# An antibody Fv against a DUF2533 domain-containing protein

A tyrosine near the C-terminus of the target, a DUF2533 domain-containing protein from Bacillaceae, marked one end of the binding site. From its aromatic ring, the site ran across helices and a loop bearing both nonpolar and charged side chains. The structures and binding outcomes described here all came from computational prediction, and none was measured.

Target sequence: MSVHKGISDQLRQKNREISLFIQLDKEREAAITAAVDRCEANEPFTTDRINELASQINELAKQGSIPTRTYVTNAMIEEYVQKRR

Starting Fv: VH: QVQLVQSGAEVKKPGSSVKVSCKASGGSFVDYAYSWVRQAPGQGLEYLGEVILLIDKTNYNKKFKGRVTITADKSTSTAYMELSSLRSEDTAVYYCARGPIAHLPSGDALGYWGQGTMVTVSS VL: DVVMTQSPLSLPVTLGQPASISCRSSQSVRRLFEPAALNWFQQRPGQSPRRLIYKESTLDSGVPDRFSGSGSGTDFTLKISRVEAEDVGVYYCMQSFQLPLTFGQGTKLEIK

Predicted starting complex, target first:
């Protein structure tokens, strides 16, 4: 009984983790775009939201089936914008 | 440790169908994407599609629209690819391959391959 | 579909010499600040493909360190620092950025 129920609960948990990854990854991409746009406009920006999302993704990735994401620094944003100018 | 063992060679007539199996061992079957790739004699590699069991999703290369069906059976840890309305140009080695569920756009795809299944279509 | 173009298609090389294989994608296959979703495979005569490199430059498990991958923009390179007899075969690049997964035409490496 518990083994059978435990397997079904495990599958539901894995499905929720994949769904969460998809949402977090989408939000991370949007946050990167926003930081780049602000930097291009010479407005203040941070990468805190980007890295919070990456941290949550990387925590999920400990399961082995979810990819990791790179942390992003302000310098990386600035360098990218500078090279495009 | 990871093994993908495919069913044996097949000889088929034009207009028929073939179903190739791919039995996985060495890990949790539902945690991965299972893809199918073929190679005609002397030619390159061509992606057919994939199945992702955990989220009940199948993706197909539109080039094969309506002819390819990819399925899987959790109880036997086996993925299947069925190609219908066979033509002589479908003669190829058919491979299964395994990668992470969330492989796009990760670049960690098709890390483990089966031995291949030769499918010959001749009159 | 993303078109992957390899060059050369045939690569005769002397044992112990370096080899270099190029692959170009018809569009970007990377997200900003991430490695490209670019993979390299080796297919020895009569065998299944074997992955050598994924994420542009990450060496797969058990692959000798004489293999290396790099990229800039849409141009990618597989290098073998010193070719050995066991390296004979066909090499494919593949993008896994978007579906369908697409392969280059292959580069046949031979010992001359």
């Amino acid at each position: 009984m518990s083994v059978h129920k435990g397997i079904s609960d495990q599958l539901r948990q894995k499905n929720r983790e994949i769904s969460l990854f998809i949402q977090l990854d989408k939000e991370r991409e949007a946050a990167i775009t926003a930081a780049v746009d602000r930097c291009e406009a010479n407005e203040p920006f941070t990468t805190d939201r980007i890295n919070e999302l990456a941290s949550q993704i990387n925590e999920l990735a400990k399961q082995g089936s979810i990819p990791t994401r790179t942390y992003v620094t302000n310098a990386m944003i600035e360098e990218y914008v500078q090279k495009r100018r | 440790q990871v093994q993908l063992v495919q069913s044996g060679a097949e000889v088929k007539k034009p207009g028929s169908s073939v179903k190739v199996s791919c039995k996985a061992s060495g890990g949790s079957f539902v945690d991965y994407a299972y893809s199918w790739v073929r190679q005609a004699p002397g030619q390159g590699l061509e992606y057919l599609g994939e199945v992702i069991l955990l989220i009940d999703k199948t993706n197909y290369n539109k080039k094969f629209k309506g002819r390819v069906t990819i399925t899987a059976d959790k109880s036997t840890s086996t993925a299947y690819m069925e190609l219908s309305s066979l033509r002589s140009e479908d003669t190829a080695v058919y491979y299964c391959a395994r990668g992470p569920i969330a492989h796009l756009p990760s670049g960690d795809a098709l890390g483990y391959w089966g031995q291949g299944t030769m499918v010959t279509v001749s009159s | 579909d993303v078109v992957m173009t390899q060059s050369p298609l045939s690569l005769p090389v002397t044992l112990g010499q370096p080899a270099s294989i190029s692959c170009r994608s018809s569009q970007s296959v990377r997200r900003l600040f991430e490695p490209a979703a670019l993979n390299w495979f080796q297919q020895r005569p009569g065998q299944s493909p074997r992955r050598l490199i994924y994420k542009e430059s990450t060496l797969d498990s058990g692959v000798p360190d004489r293999f290396s991958g790099s990229g800039s923009g849409t141009d990618f390179t597989l290098k073998i620092s010193r070719v050995e007899a066991e390296d004979v075969g066909v090499y494919y690049c593949m993008q896994s950025f978007q579906l369908p997964l697409t392969f280059g035409q292959g580069t046949k490496l031979e010992i001359k």

Antibody residues carry the prefix H: for the heavy chain or L: for the light chain, and unprefixed residues belong to the target. Numbering is sequential along each chain and follows no antibody scheme. Each mutant was made from, and compared with, the best design so far, called the parent.

In the starting model, the heavy chain met Lys14, Asn15, Ile18, Phe21 and Pro67. The light chain used its first complementarity-determining region, CDR-L1, to reach from the charged residues around Arg28 to the nonpolar patch around Tyr80.

## The CDR-L1 loop

The substitution L:L32V shortened a leucine that rested against Tyr80. For this mutant, predicted binding remained about the same, and the parent was kept. L:Val32 still reached Tyr80 and also touched Ile32, so a smaller aliphatic side chain appeared adequate here.

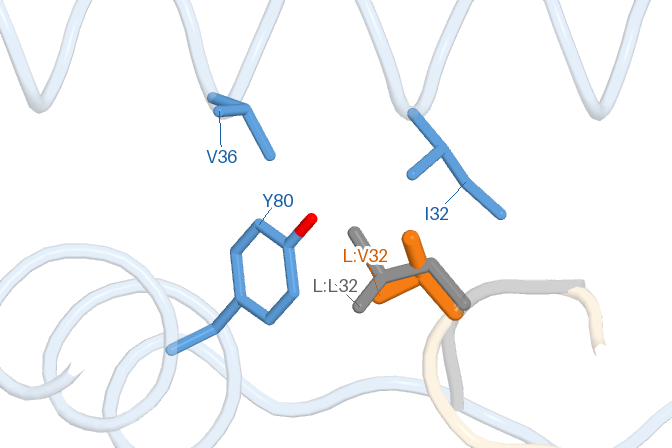
L:L32V is shown with the old side chain in gray, the new one in orange, and target Ile32, Val36 and Tyr80 in blue. In every panel, a dashed line is a polar contact in that particular model; the text goes by what most predictions agree on, which may be fewer bonds.

Next door, L:F33R put arginine in place of a phenylalanine that lay among Ile32, Val72, Met76, Ile77 and Tyr80. The substitution was predicted to weaken binding. The mutant could not be placed reliably on the target, leaving its contacts unknown. A plausible cause was the cost of removing water from a charged group in such nonpolar surroundings.

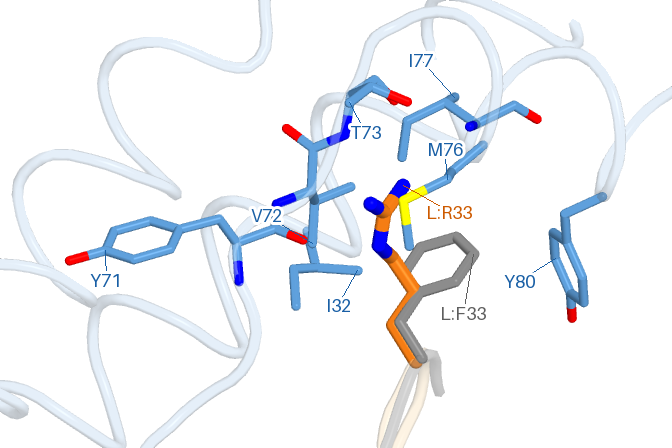
L:F33R is laid onto the parent's pose, with target residues including Ile32, Val72, Met76, Ile77 and Tyr80.

L:R31D reversed the charge of an arginine that formed salt bridges with Asp25 and Glu29 while lying near the like-charged Arg69. Set against the parent, this mutant was a weaker predicted binder. Its position on the target was uncertain, but an aspartate facing the same acidic residues would presumably have turned attraction into repulsion.

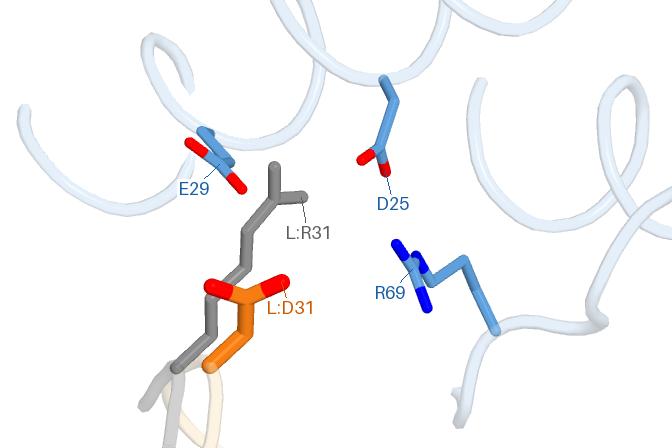
L:R31D is shown with target Asp25, Glu29 and Arg69.

## The contacts of CDR-H3 and CDR-L1

In CDR-H3, H:A102L enlarged an alanine that touched Phe21 and Pro67. Built from the starting design, the mutant was predicted to be by far the stronger binder, and it became the parent. H:Leu102 kept those contacts and extended to Ile18 and Ile66. It probably filled nonpolar space between the target's helix and loop that a methyl group could not reach.

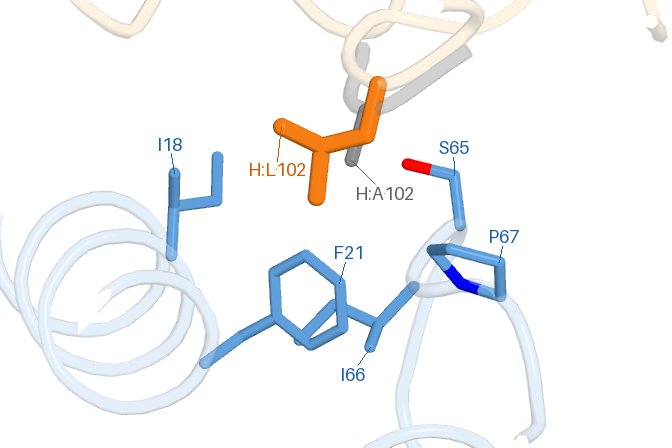
H:A102L is shown with target Ile18, Phe21, Ser65, Ile66 and Pro67.

L:F33V exchanged the CDR-L1 phenylalanine, now against Val72, Met76, Ile77 and Tyr80, for valine. With this substitution, binding was expected to be much poorer. L:Val33 touched Ile32, Met76, Ile77 and Tyr80 but missed Val72. Elsewhere, hydrogen bonds formed to the backbones of Ser65 and Thr68, and one to Asn15 was lost. Although valine had similar neighbors, it probably covered far less of their surface than the ring did.

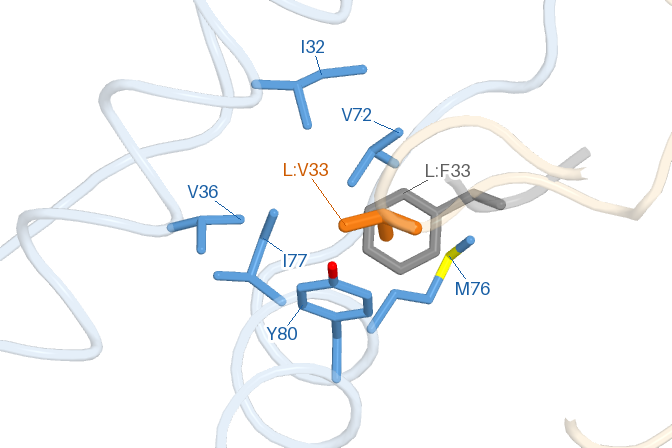
L:F33V is shown with target Ile32, Val36, Val72, Met76, Ile77 and Tyr80.

L:F33A cut the same phenylalanine, in the same patch, back to a methyl group. The computed verdict was a severely impaired binder. L:Ala33 only grazed Thr70 and Met76, while the neighboring L:Leu32 picked up Ile32, Val72 and Ile77. The leucine seemed to occupy some of the vacated surface without making up for the ring.

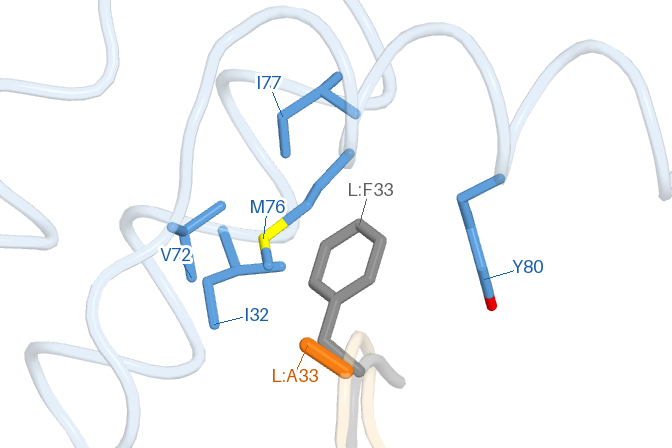
L:F33A is shown with target Ile32, Val72, Met76, Ile77 and Tyr80.

L:R31D was then made in the parent carrying H:Leu102, where the arginine still paired with Asp25 and Glu29 and lay near Arg28 and Arg69. For this mutant, predicted binding deteriorated. L:Asp31 formed a salt bridge with Arg69 but sat close to Glu29. Contacts with the target's loop grew elsewhere, and the hydrogen bond to Asn15 disappeared. The new ion pair apparently could not repay the lost salt bridges and the repulsion from Glu29.

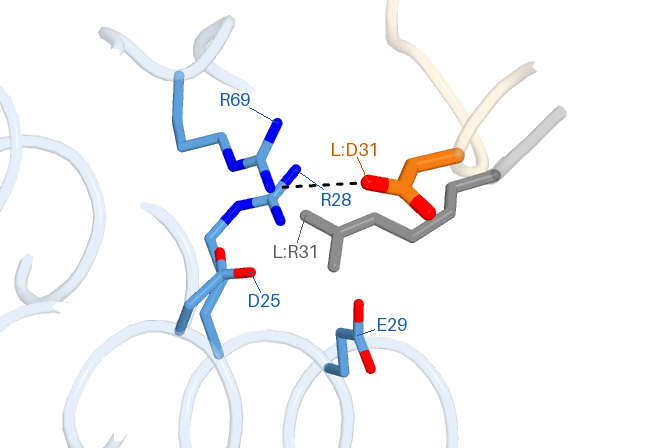
L:R31D is shown with target Asp25, Arg28, Glu29 and Arg69.

## CDR-L3 and CDR-H2

L:L99Y replaced a CDR-L3 leucine that had no persistent contact with the target. The substitution left predicted binding essentially unchanged and was not carried forward. The tyrosine found no lasting partner either, probably because the position lay too far from the target.

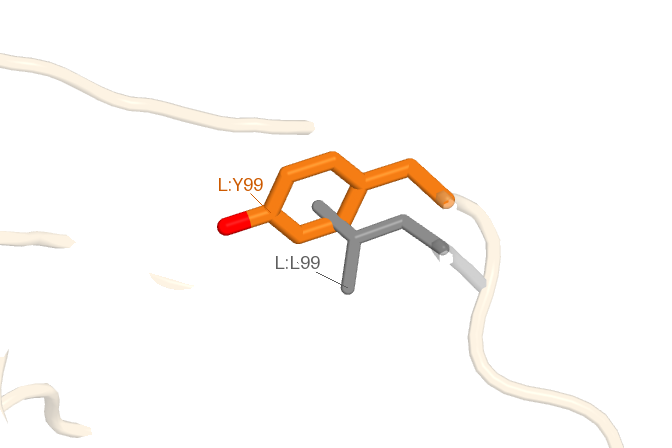
L:L99Y is shown with no target residue near enough to be drawn.

In CDR-H2, H:L54T altered a leucine that touched Leu11, Lys14 and Ile18 and whose backbone formed a hydrogen bond to Asn15. Compared with the parent, the mutant was modelled as an equivalent binder, so leucine stayed. H:Thr54 kept the hydrogen bond and the contacts with Lys14 and Ile18, while H:Val30 and H:Lys74 took over Leu11. This redistribution may explain why a smaller, more polar residue was tolerated.

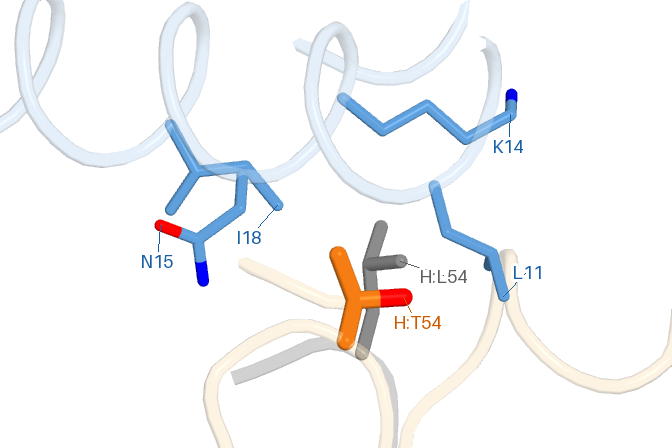
H:L54T is shown with target Leu11, Lys14, Asn15 and Ile18.

## The surfaces around Arg28 and Ile18

L:E34P placed proline in CDR-L1 where a glutamate formed a salt bridge with Arg28. Of parent and mutant, the mutant was predicted to be much the weaker binder. No dependable arrangement of the complex emerged. Besides removing the charge, proline restricts the backbone, and it may have distorted the loop carrying L:Phe33.

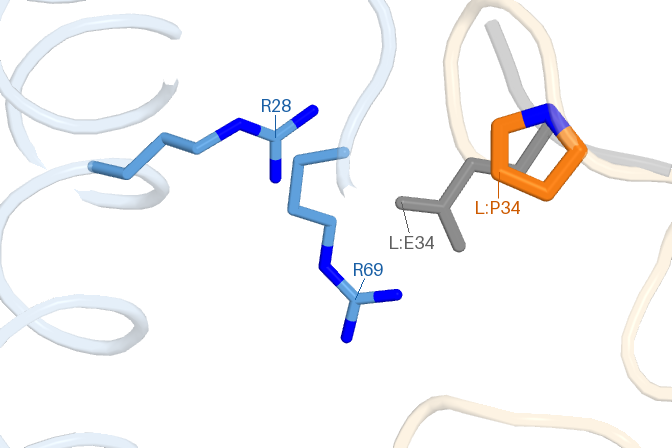
L:E34P is shown with target Arg28 and Arg69.

H:L102E introduced a carboxylate where the CDR-H3 leucine lay against Ile18, Phe21, Ile66 and Pro67. With this substitution, binding was expected to be poorer. H:Glu102 retained only Pro67, although H:Val30 gained a contact with Leu11 and L:Glu34 a hydrogen bond to Thr70. Taken with the alanine result, this suggested that the position needed nonpolar character as well as size.

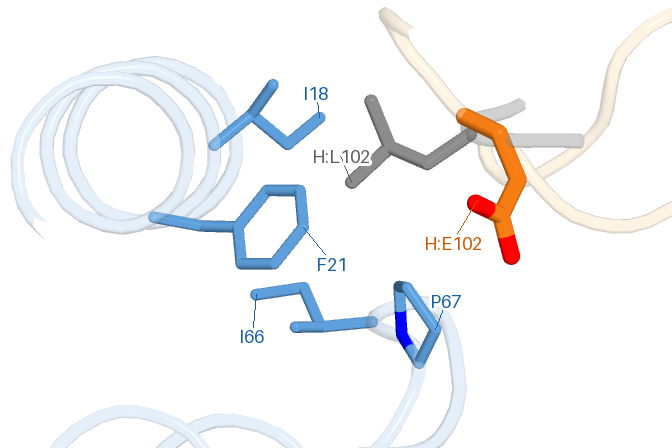
H:L102E is shown with target Ile18, Phe21, Ile66 and Pro67.

L:E34T exchanged the glutamate paired with Arg28 for a short, neutral threonine. The prediction was an impaired binder. L:Thr34 made no sustained contact with the target, and the missing salt bridge was the likely cost. The penalty was milder than with proline, consistent with proline having imposed an additional strain on the backbone.

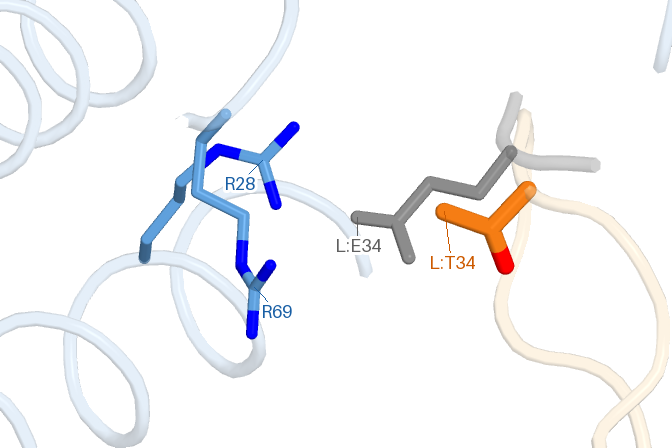
L:E34T is shown with target Arg28 and Arg69.

H:I55L moved the branch point of a CDR-H2 side chain that leaned on Ile18. For this mutant, predicted binding improved, and it became the parent. H:Leu55 still touched only Ile18. Elsewhere, H:Leu54 came against Asn15, and both L:Phe33 and L:Glu34 gained hydrogen bonds with Thr70. Leucine may have let the Fv settle differently, but its own contacts did not explain the gain.

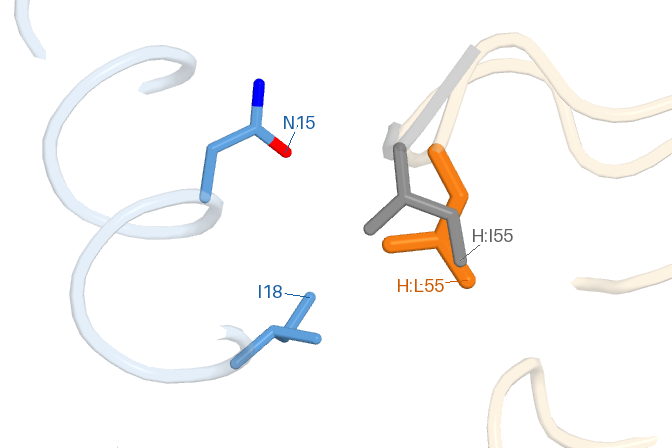
H:I55L is shown with target Asn15 and Ile18.

## The patch around Tyr80

L:F33Y added a hydroxyl to the phenylalanine that contacted Val72, Met76, Ile77 and Tyr80 and whose backbone now bonded to Thr70. The substitution weakened computed binding. L:Tyr33 kept the Thr70 bond and added one to the backbone of Met76, but it lost Tyr80. L:Glu34 also traded a hydrogen bond to Thr70 for a salt bridge with Arg69. Accommodating the polar hydroxyl may have drawn the ring out of its preferred seat.

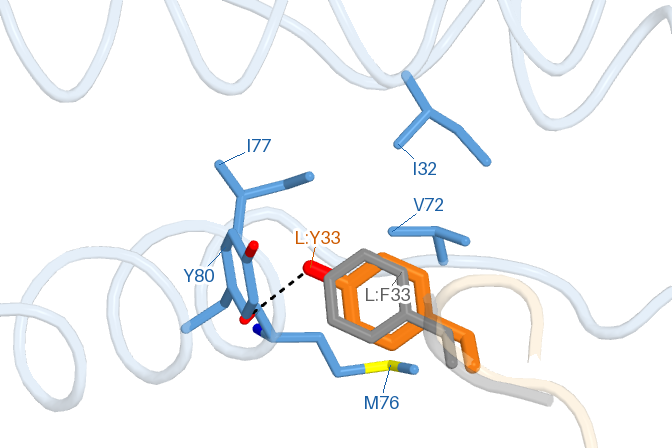
L:F33Y is shown with target Ile32, Val72, Met76, Ile77 and Tyr80.

L:L32F put an aromatic ring in place of the leucine beside Tyr80. Relative to the parent, the mutant was a weaker predicted binder. L:Phe32 spread over Ile32, Thr33, Val36 and Tyr80. Among other shifts, however, L:Phe33 and L:Glu34 each lost a hydrogen bond with Thr70, and H:Leu102 exchanged Pro67 for Ile22. Since valine had been tolerated, the extra bulk probably won its contacts by displacing its neighbors.

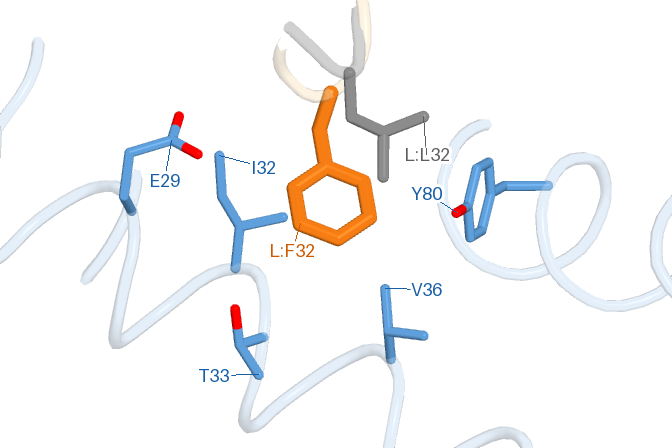
L:L32F is shown with target Glu29, Ile32, Thr33, Val36 and Tyr80.

L:F33I offered an aliphatic side chain in place of the ring that lay against Val72, Met76, Ile77 and Tyr80. Made from the same parent, this mutant was computed to be the weaker binder. L:Ile33 touched all those residues, but its backbone bond to Thr70 was gone, as were the bonds from L:Glu34 to Thr70 and the packing of H:Leu54 against Asn15. Hydrophobicity alone seemed insufficient, and the flat ring probably suited both the patch and the loop's geometry.

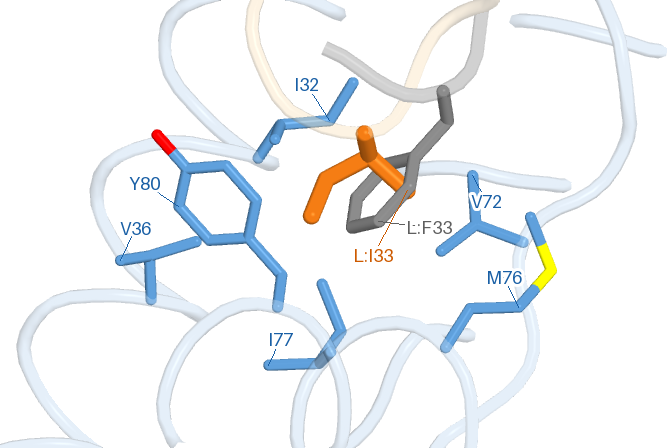
L:F33I is shown with target Ile32, Val36, Val72, Met76, Ile77 and Tyr80.

## The CDR-H3 loop

H:P105Y replaced a proline that made no consistent contact with the target. With this substitution, binding was expected to be far better, and the mutant became the parent. H:Tyr105 lay against Phe21 and Ile22, and its backbone formed a hydrogen bond to Arg69. The ring probably extended the nonpolar contact around H:Leu102, while removing proline may have freed the backbone to bond. This mutant alone could not separate the two effects.

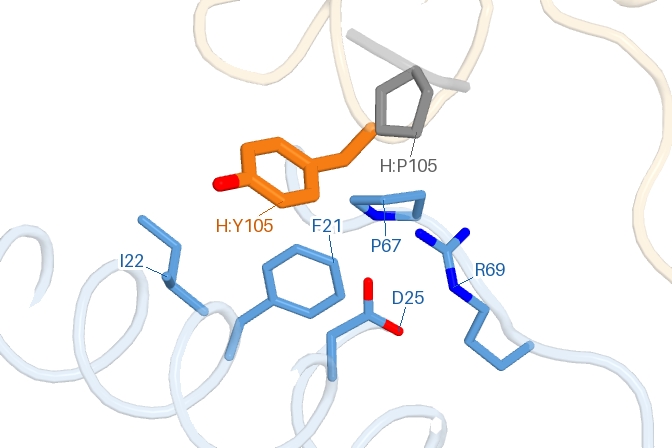
H:P105Y is shown with target Phe21, Ile22, Asp25, Pro67 and Arg69.

H:S106G removed the side chain of the adjacent serine, which rested on Pro67. The modelled verdict was an equivalent binder, and serine was retained. H:Gly106 merely brushed Pro67, suggesting that the serine's contact had contributed little.

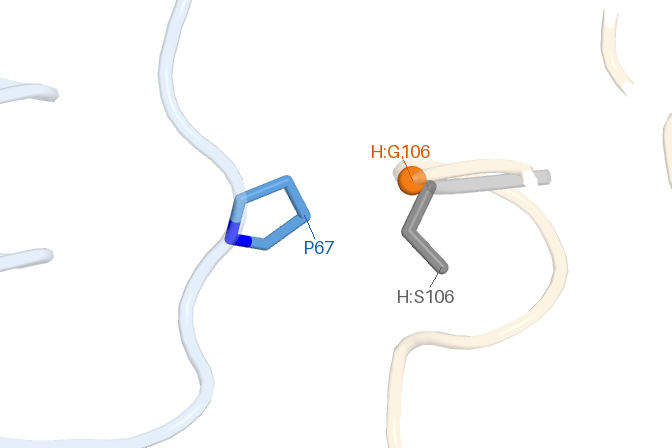
H:S106G is shown with target Pro67.

## The interface as a whole

The best design combined H:I55L, H:A102L and H:P105Y with the original light chain. It was predicted to bind far better than the starting Fv, and its interface was modelled with confidence.

Final Fv: VH: QVQLVQSGAEVKKPGSSVKVSCKASGGSFVDYAYSWVRQAPGQGLEYLGEVILLLDKTNYNKKFKGRVTITADKSTSTAYMELSSLRSEDTAVYYCARGPILHLYSGDALGYWGQGTMVTVSS VL: DVVMTQSPLSLPVTLGQPASISCRSSQSVRRLFEPAALNWFQQRPGQSPRRLIYKESTLDSGVPDRFSGSGSGTDFTLKISRVEAEDVGVYYCMQSFQLPLTFGQGTKLEIK

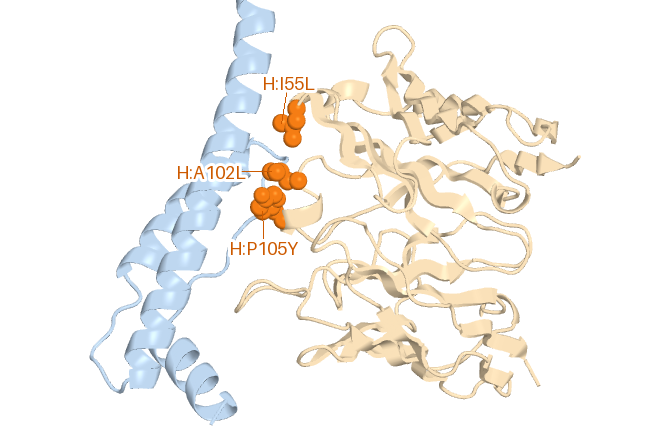
The final complex is shown with the target in pale blue, the Fv in pale orange, and side chains that differ from the start as orange spheres.

In the heavy chain, the predictions favored large side chains with nonpolar surfaces around Phe21. Leucine at H:102 outperformed both the small alanine and the charged glutamate, and tyrosine at H:105 far outperformed proline. Against Ile18, leucine was preferred to isoleucine at H:55. Positions H:54 and H:106, like L:99 in the light chain, each tolerated the one alternative tried.

In CDR-L1, the predictions favored phenylalanine at L:33 for the patch formed by Val72, Met76, Ile77 and Tyr80, with a modest aliphatic residue such as leucine or valine at L:32. They also favored complementary charges on either side: arginine at L:31 toward Asp25 and Glu29, and glutamate at L:34 toward Arg28, with the loop's hydrogen bonds to Thr70 intact. They argued against a smaller, branched, more polar or charged residue at L:33, a bulky ring at L:32, an acid at L:31, and threonine or especially proline at L:34.